Mutating an antibody Fv against an HPF/RaiA family protein

The target is an HPF/RaiA family ribosome-associated protein from Planctomycetota.

Target sequence: MRIQVFARNVTLAPSLAEFIERRLQFALGRFSSRVNEVMVRLDDLNGPRGGVDQQCRIDASVLPSAHKTAAGKGASIHAAVCQAADRIARAVRKDLTRRRTCRVRAGRRAGM

Starting Fv, numbered sequentially along each chain (H: marks heavy, L: light, and target residues have no prefix): VH: EVQLLESGPGLVKPSQTLSLTCTVSGGSVITKFQSRSWIRQHPGKGLEWIGYISYRLYIYYNPSLKSRVAMSVDTSKNQFSLTLSSVTAADTAVYYCARISYYTDAFDIWGQGTLVTVSS VL: DIQMTQSPSSLSASVGDRVTIACRASQSISGLLNWYQQKPGKAPKLLIYAADNLESGVPSRFSGSGSGTDFTLTISSVRPEDFATYFCQQGLEPPFTFGQGTKVDIK

The predicted pose of the binder on its target:
Amino acid sequence: MRIQVFARNVTLAPSLAEFIERRLQFALGRFSSRVNEVMVRLDDLNGPRGGVDQQCRIDASVLPSAHKTAAGKGASIHAAVCQAADRIARAVRKDLTRRRTCRVRAGRRAGM
Amino acid sequence: EVQLLESGPGLVKPSQTLSLTCTVSGGSVITKFQSRSWIRQHPGKGLEWIGYISYRLYIYYNPSLKSRVAMSVDTSKNQFSLTLSSVTAADTAVYYCARISYYTDAFDIWGQGTLVTVSS
Amino acid sequence: DIQMTQSPSSLSASVGDRVTIACRASQSISGLLNWYQQKPGKAPKLLIYAADNLESGVPSRFSGSGSGTDFTLTISSVRPEDFATYFCQQGLEPPFTFGQGTKVDIK
């Protein structure tokens, strides 16, 4: 699973890059054979104004050809990353569960 | 099976430098998606995170110790190390080395711990 | 820094009792809460990661729940080997911080 991080109006310090990698390996690592590339986009839309303005978008390529996206927001970039990571993991899990359900129905018919 | 073992002096005099080494067996000290950490436990008190070294060799320290602490890795010996300068009795604790696995995002392997006493 | 507060500080339980330990974070930690067991003279052992995931080899009588700031460790039916001190820990951001611990004693 390859992870790329792009930051706008957010300093991508090594500690933040490490946090993002840990969080994505935790969220998606069990799907690593099915998730090809993950792109993370960070933005701080209002800067010094404060509030819930930190954003994270995550795009995941799910083999063979699916594309999943999720977003998160927070008062801190860490919170935005956590929310986005949680949401992308759910989207990937839902997609893989739907595919498994279709295969189970096809497999039952074949075994009969 | 990965195992961690702390080694170093059990007694250190005030104002001296505490030095500890963690030896990794059953795996490499630098392993993708793992970080190495030091944690201490004061007598009758809770646990305090000291810092960690990422597999990319970035080092992060607890701000409460940052001015006195240093951590390093020696890949040729498969070890990582801790030094704490200018120690006082407040630095008396059991010192643990530990692993963070990125798949659990937790301290999932600990060494047995070594007691370090700071005393005259 | 994110402060972690456990309650109670200690409790006594009989074998077979349901034990519940609470952990509160001073701010939201997005479910990045880990639980450890420590027996006297031993290192802590990971029990539960990310609020509700059991570490490999941990008995199913252990469970975790919670999100945001409020988390719970539950032992559904306490065994003699469960008498230990339990710590919670936030993994959201450095400095990683631990609760003060909850000692569970047999009665």

All structures and outcomes here come from model predictions, and none was measured in an experiment.

The first variant combines H:Y103R in CDR-H3 with L:L92Y in CDR-L3, and it scores above the starting design. The leucine lay against F19, whereas the tyrosine reaches H78 and C82 on another helix and hydrogen bonds to S76 and the A79 backbone. Position H:103 trades its contact with G29 for a faint one with F26. The tyrosine looks the likelier contributor, though neither mutation is tested alone. Both carry forward as the parent.

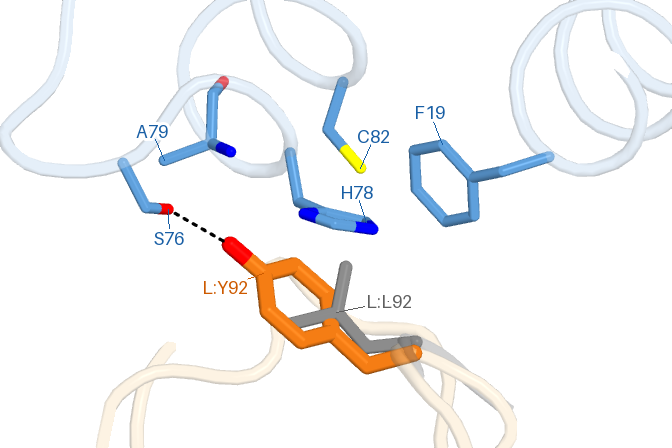
L:L92Y near F19, S76, H78, A79 and C82, with the old side chain gray, the new one orange and target residues blue. Throughout, dashed lines are the polar contacts of just the one model drawn; the text counts only contacts that most of the models share.

With H:F33G in CDR-H1 and H:Y55H in CDR-H2, the variant ranks far lower than the parent. H:F33 rested on Q25, and H:Y55 lay against E21 and hydrogen bonded to it. Both mutations shrink an aromatic contact, and the model cannot place the Fv reliably.

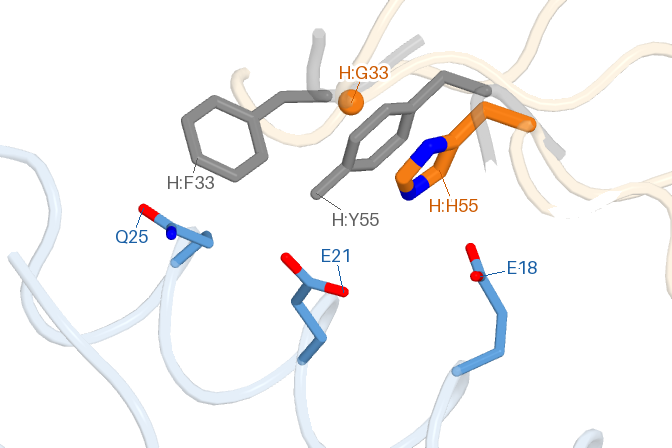
H:Y55H and H:F33G beside E18, E21 and Q25.

H:Y55R alone scores far below the parent, with no trustworthy pose. Arginine might seem a natural partner for E21, but neighboring H:R56 already supplies that salt bridge. A second positive charge, close to the target's R22, may be unwelcome.

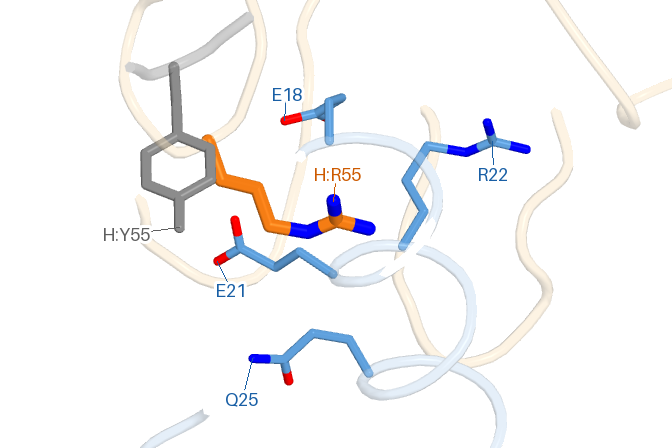
H:Y55R with E18, E21, R22 and Q25.

For H:F33G by itself, predicted binding is much weaker and the pose is uncertain. Glycine removes the ring that covered Q25 and may also loosen the loop. This mutation could account for the earlier pair's drop, so the effect of histidine at H:55 stays unknown.

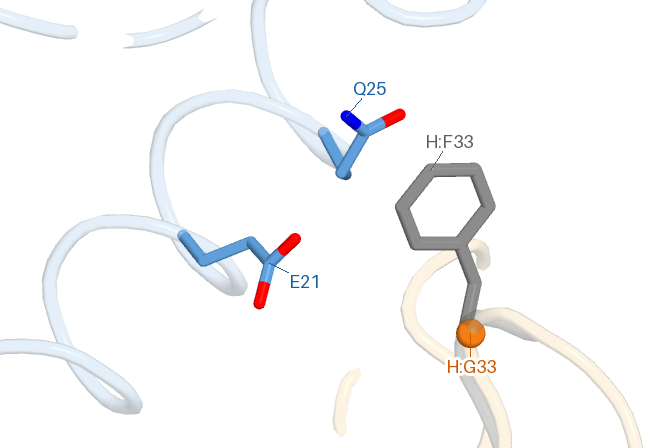
H:F33G laid onto the earlier design's pose, near E21 and Q25.

Pairing L:L32N in CDR-L1 with L:Y92V leaves the ranking about level, so the parent stays. Asparagine gives up leucine's packing against F19 and R23, but hydrogen bonds to R23 and meets C82. Valine loses the tyrosine's hydrogen bonds while lying against A79 and C82. Heavy-chain contacts shift too, with H:S54 gaining a bond to E18 as H:Y102 loses one. This patch appears to accept more than one set of uncharged side chains.

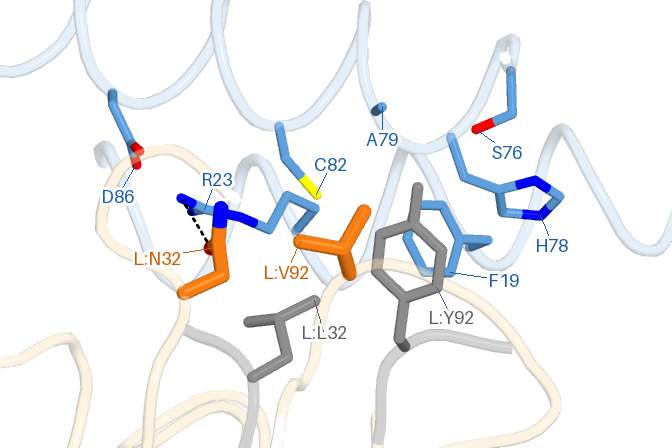
L:Y92V and L:L32N among F19, R23, S76, H78, A79 and C82.

H:Y58V in CDR-H2 plus H:D105Y in CDR-H3 ranks much lower, and no dependable complex emerges. H:Y58 covered P14 at the start of the main contact helix, while H:D105 formed salt bridges with R22 and R23. Replacing that acid with a bulky neutral ring is plausibly costly, but the smaller valine could contribute too.

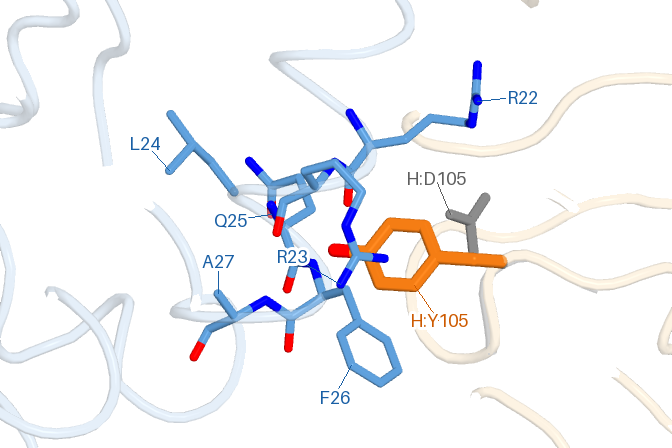
H:D105Y laid onto the earlier design's pose, near R22, R23 and F26.

H:S54T in CDR-H2 together with H:D105E falls far below the parent. The serine only grazed E18, and glutamate keeps the charge that paired with R22 and R23, yet the pose becomes unreliable. Threonine's branch or glutamate's extra length may disturb a close fit.

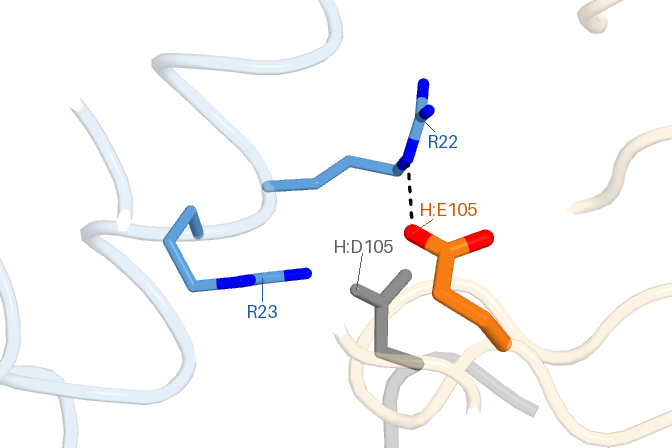
H:D105E next to R22 and R23.

Predicted binding weakens sharply with H:Y52F in CDR-H2 and L:E93R in CDR-L3. Phenylalanine lacks the hydroxyl that bonded to R22, and the other mutation reverses a charge at the rim, near H78. Either could hurt beside an arginine-rich helix, and there is no credible pose to tell them apart.

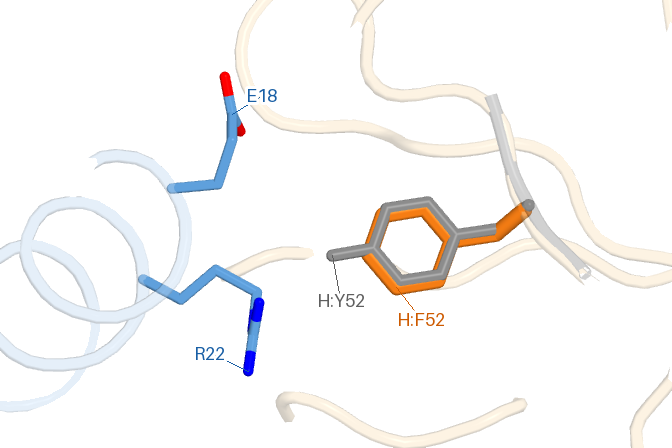
H:Y52F laid onto the earlier design's pose, with E18 and R22.

The variant carrying H:F33W and, in CDR-L3, L:G91N ranks higher and becomes the parent. Tryptophan keeps the Q25 contact and extends to E21 and to I3 on a strand. L:91, previously only skimming R22, now makes a backbone hydrogen bond with it, and H:Y102 gains a backbone-to-backbone bond with F26. A larger ring being useful fits the glycine result, although the two mutations share the credit.

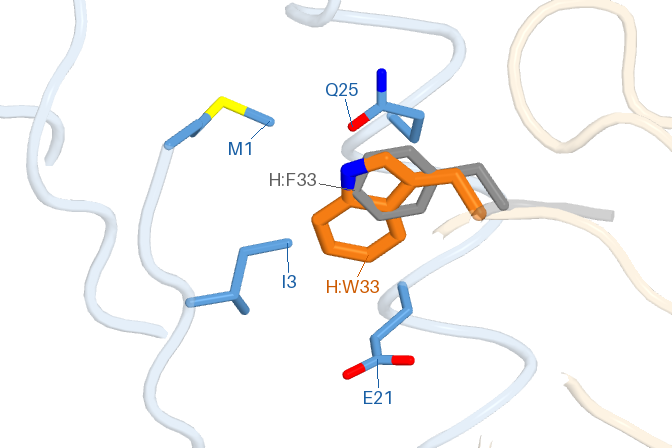
H:F33W with M1, I3, E21 and Q25.

H:R56Y, in CDR-H2, scores far below this parent and leaves the binding mode unresolved. The arginine formed a salt bridge with E21, which tyrosine cannot reproduce. As a single mutation, it suggests that this charge pair is an anchor.

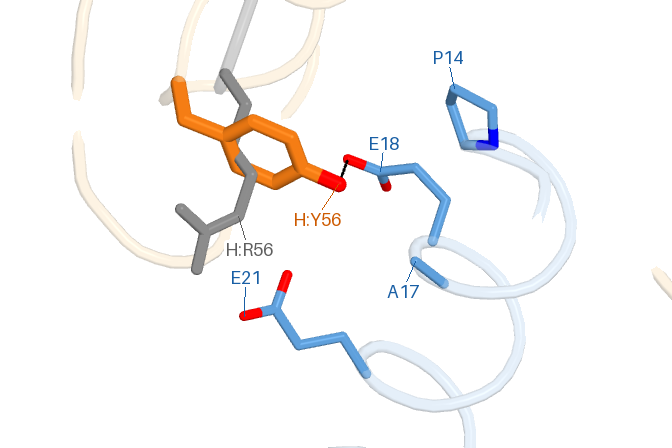
H:R56Y near P14, A17, E18 and E21.

Changing CDR-H3 with H:Y102S and H:R103Y gives much weaker predicted binding and no settled pose. H:Y102 stretched across E18, E21, R22 and Q25, hydrogen bonding to E18, and serine is too small to cover that surface. H:R103 merely brushed Q25 and F26, and the starting design had tyrosine there, so losing H:Y102 is the more probable cause.

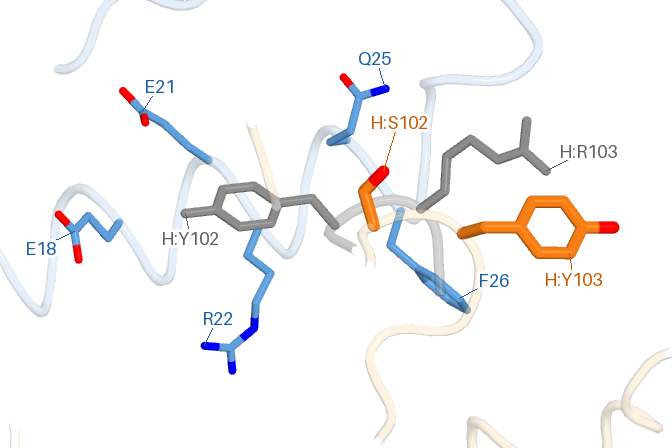
H:Y102S and H:R103Y beside E18, E21, R22, Q25 and F26.

L:E93L ranks about even with the parent and is not kept. The glutamate had no consistent target contact, while leucine settles against H78, and heavy-chain contacts around E18 reshuffle. The acid seems dispensable, and an added contact at the rim brings no evident benefit.

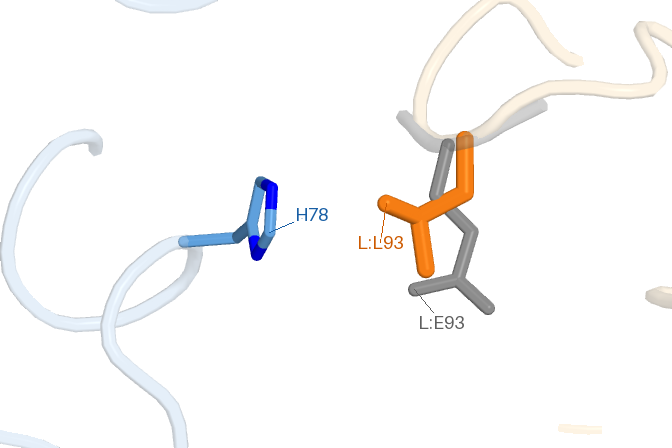
L:E93L next to H78.

H:R103T with L:A50W in CDR-L2 ranks far lower. Threonine grazes Q25 and F26 just as arginine did. Tryptophan keeps alanine's F26 contact and adds R23, while L:Y92 loses C82 and H:Y102 stops lying against E18. The big ring may nudge the Fv out of position, but the contacts do not clearly explain so large a drop, and the lost arginine may matter.

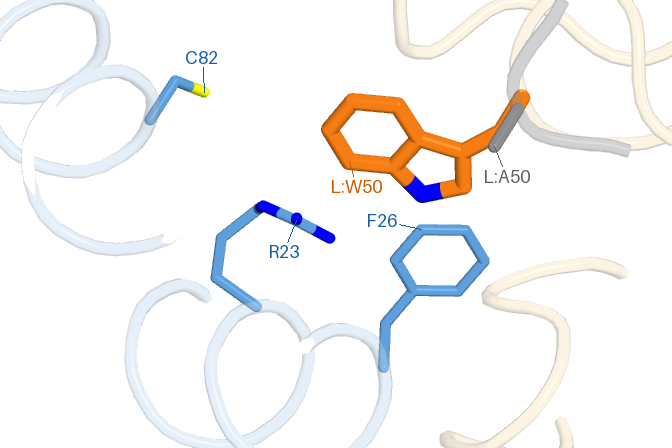
L:A50W with R23, F26 and C82.

Predicted binding is essentially unchanged by H:Y55M plus L:F96Q in CDR-L3, and neither carries forward. Methionine lies against E21 in place of tyrosine's hydrogen bond, and H:W33 loses its own E21 contact. Glutamine drops the phenylalanine's slight touch on R22. The H:55 hydroxyl therefore looks optional. Given the arginine result, a sizeable uncharged side chain may be what counts.

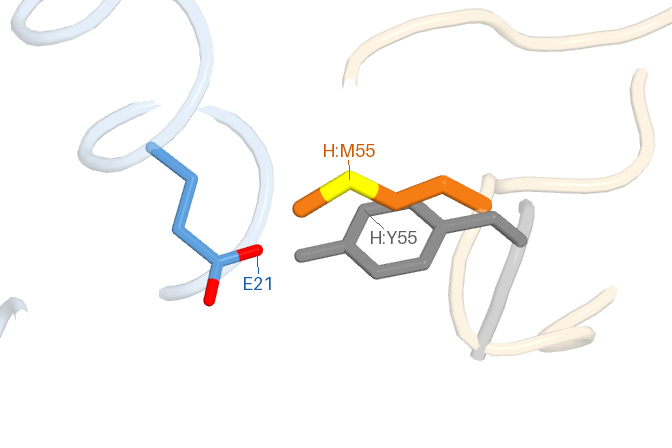
H:Y55M beside E21.

On its own, L:Y92D scores far below the parent, and the model finds no convincing placement. The tyrosine covered H78 and C82 and bonded to S76 and the A79 backbone. Since valine was tolerated alongside L:L32N, the trouble is probably a charge in a partly nonpolar patch, more than the missing ring.

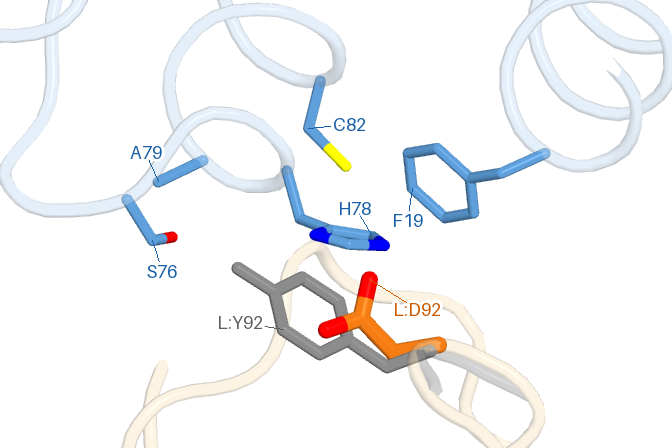
L:Y92D laid onto the earlier design's pose, among F19, S76, H78, A79 and C82.

H:T104R in CDR-H3 strengthens predicted binding, making this variant the parent. The arginine, like the threonine, has only a glancing contact with F26. The gains lie elsewhere: H:R103 now rests on G29 and R30 in the loop after the helix, and L:Y92 makes a backbone hydrogen bond with R22. The effect may be indirect, through the shape of CDR-H3.

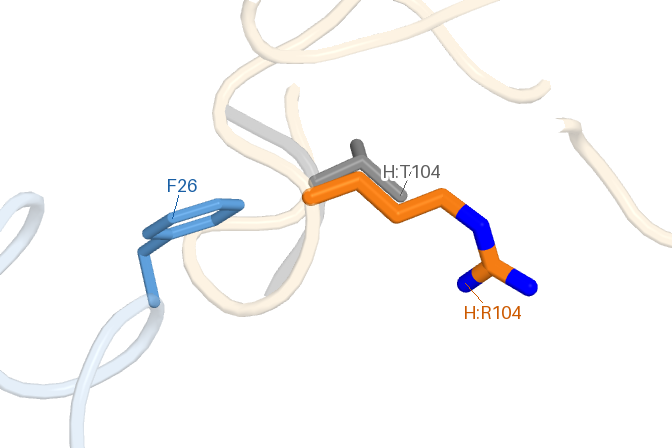
H:T104R near F26.

Combining H:Y102F and L:Y92R puts the variant far below the parent. Phenylalanine still covers E18, E21, R22 and Q25, but the hydrogen bonds to E18 and the F26 backbone disappear. Arginine at L:92 keeps H78 and the backbone bond with R22, yet loses F19 and the A79 bond, and L:F96 comes away from R22. Either mutation could be responsible, though the result fits L:92 disfavoring charge.

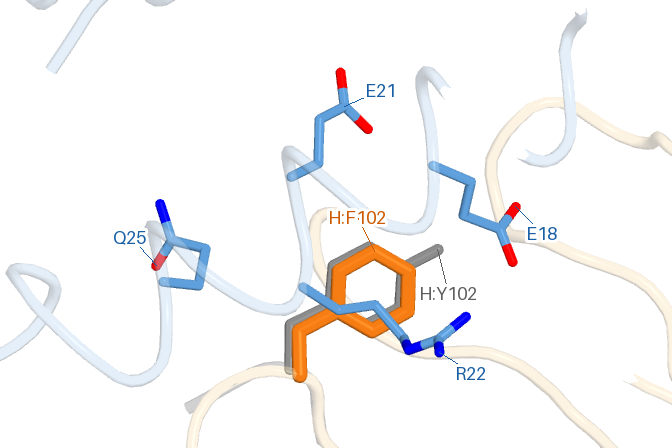
H:Y102F with E18, E21, R22 and Q25.

H:D105E alone ranks lower than the parent. Glutamate keeps the salt bridges to R22 and R23 and even reaches F26, but L:L32 loses contact with F19. The extra methylene may shift the light chain, suggesting that length matters as well as charge. The drop is milder than with H:S54T included, although the parents differ.

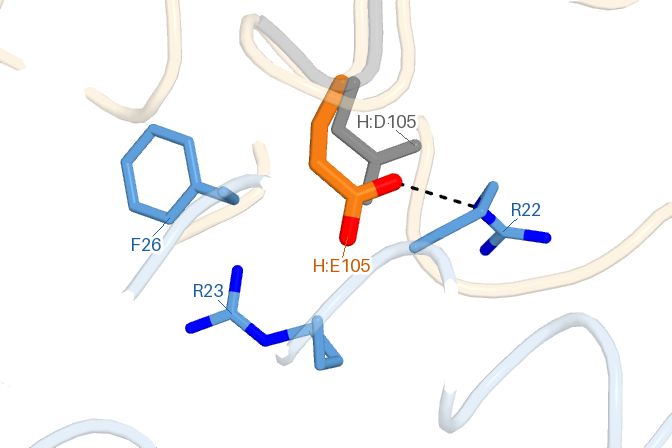
H:D105E beside R22, R23 and F26.

The best design overall is the H:T104R variant, which carries H:F33W, H:Y103R, H:T104R, L:G91N and L:L92Y. It ranks far higher than the starting Fv, and its interface is predicted with confidence.

Final sequence: VH: EVQLLESGPGLVKPSQTLSLTCTVSGGSVITKWQSRSWIRQHPGKGLEWIGYISYRLYIYYNPSLKSRVAMSVDTSKNQFSLTLSSVTAADTAVYYCARISYRRDAFDIWGQGTLVTVSS VL: DIQMTQSPSSLSASVGDRVTIACRASQSISGLLNWYQQKPGKAPKLLIYAADNLESGVPSRFSGSGSGTDFTLTISSVRPEDFATYFCQQNYEPPFTFGQGTKVDIK

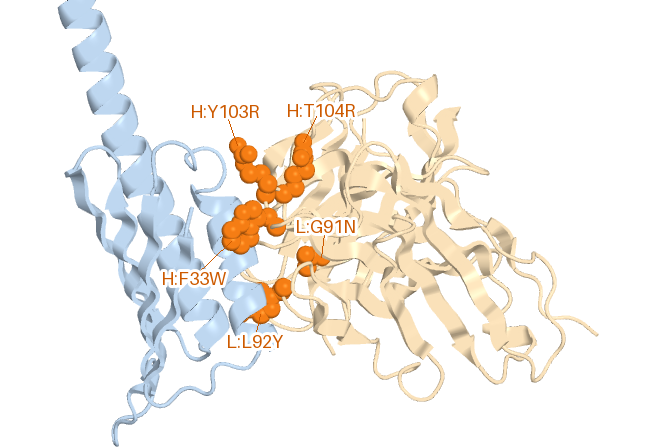
The whole final complex, with the target pale blue, the binder pale orange and side chains that differ from the start as orange spheres.

For this target, the predictions favor a binder that matches the charges along the P14 to F26 helix and covers it with aromatic rings. That means arginine at H:56 for E21, and a short acid, aspartate, at H:105 for R22 and R23. H:W33 spans I3, E21 and Q25, while H:Y102 lies along the helix and bonds to E18. H:Y52, H:Y58 and H:Y60 cover the end near P14, S15 and E18, and L:Y49 and L:A50 meet F26, though none of these is tested singly.

Around F19, H78 and A79, the predictions favor an uncharged L:92, with tyrosine in the best design and L:N91 beside it bonding to R22. Arginines at H:103 and H:104 accompany the reach to G29 and R30. There seems to be room for an uncharged substitute at H:55 and L:93.

The predictions argue against stripping the ring from H:33, arginine at H:55, replacing H:R56 with tyrosine, lengthening H:D105 and putting a charge at L:92. Changing H:Y102 and enlarging L:A50 also look risky, on the evidence of paired mutations only.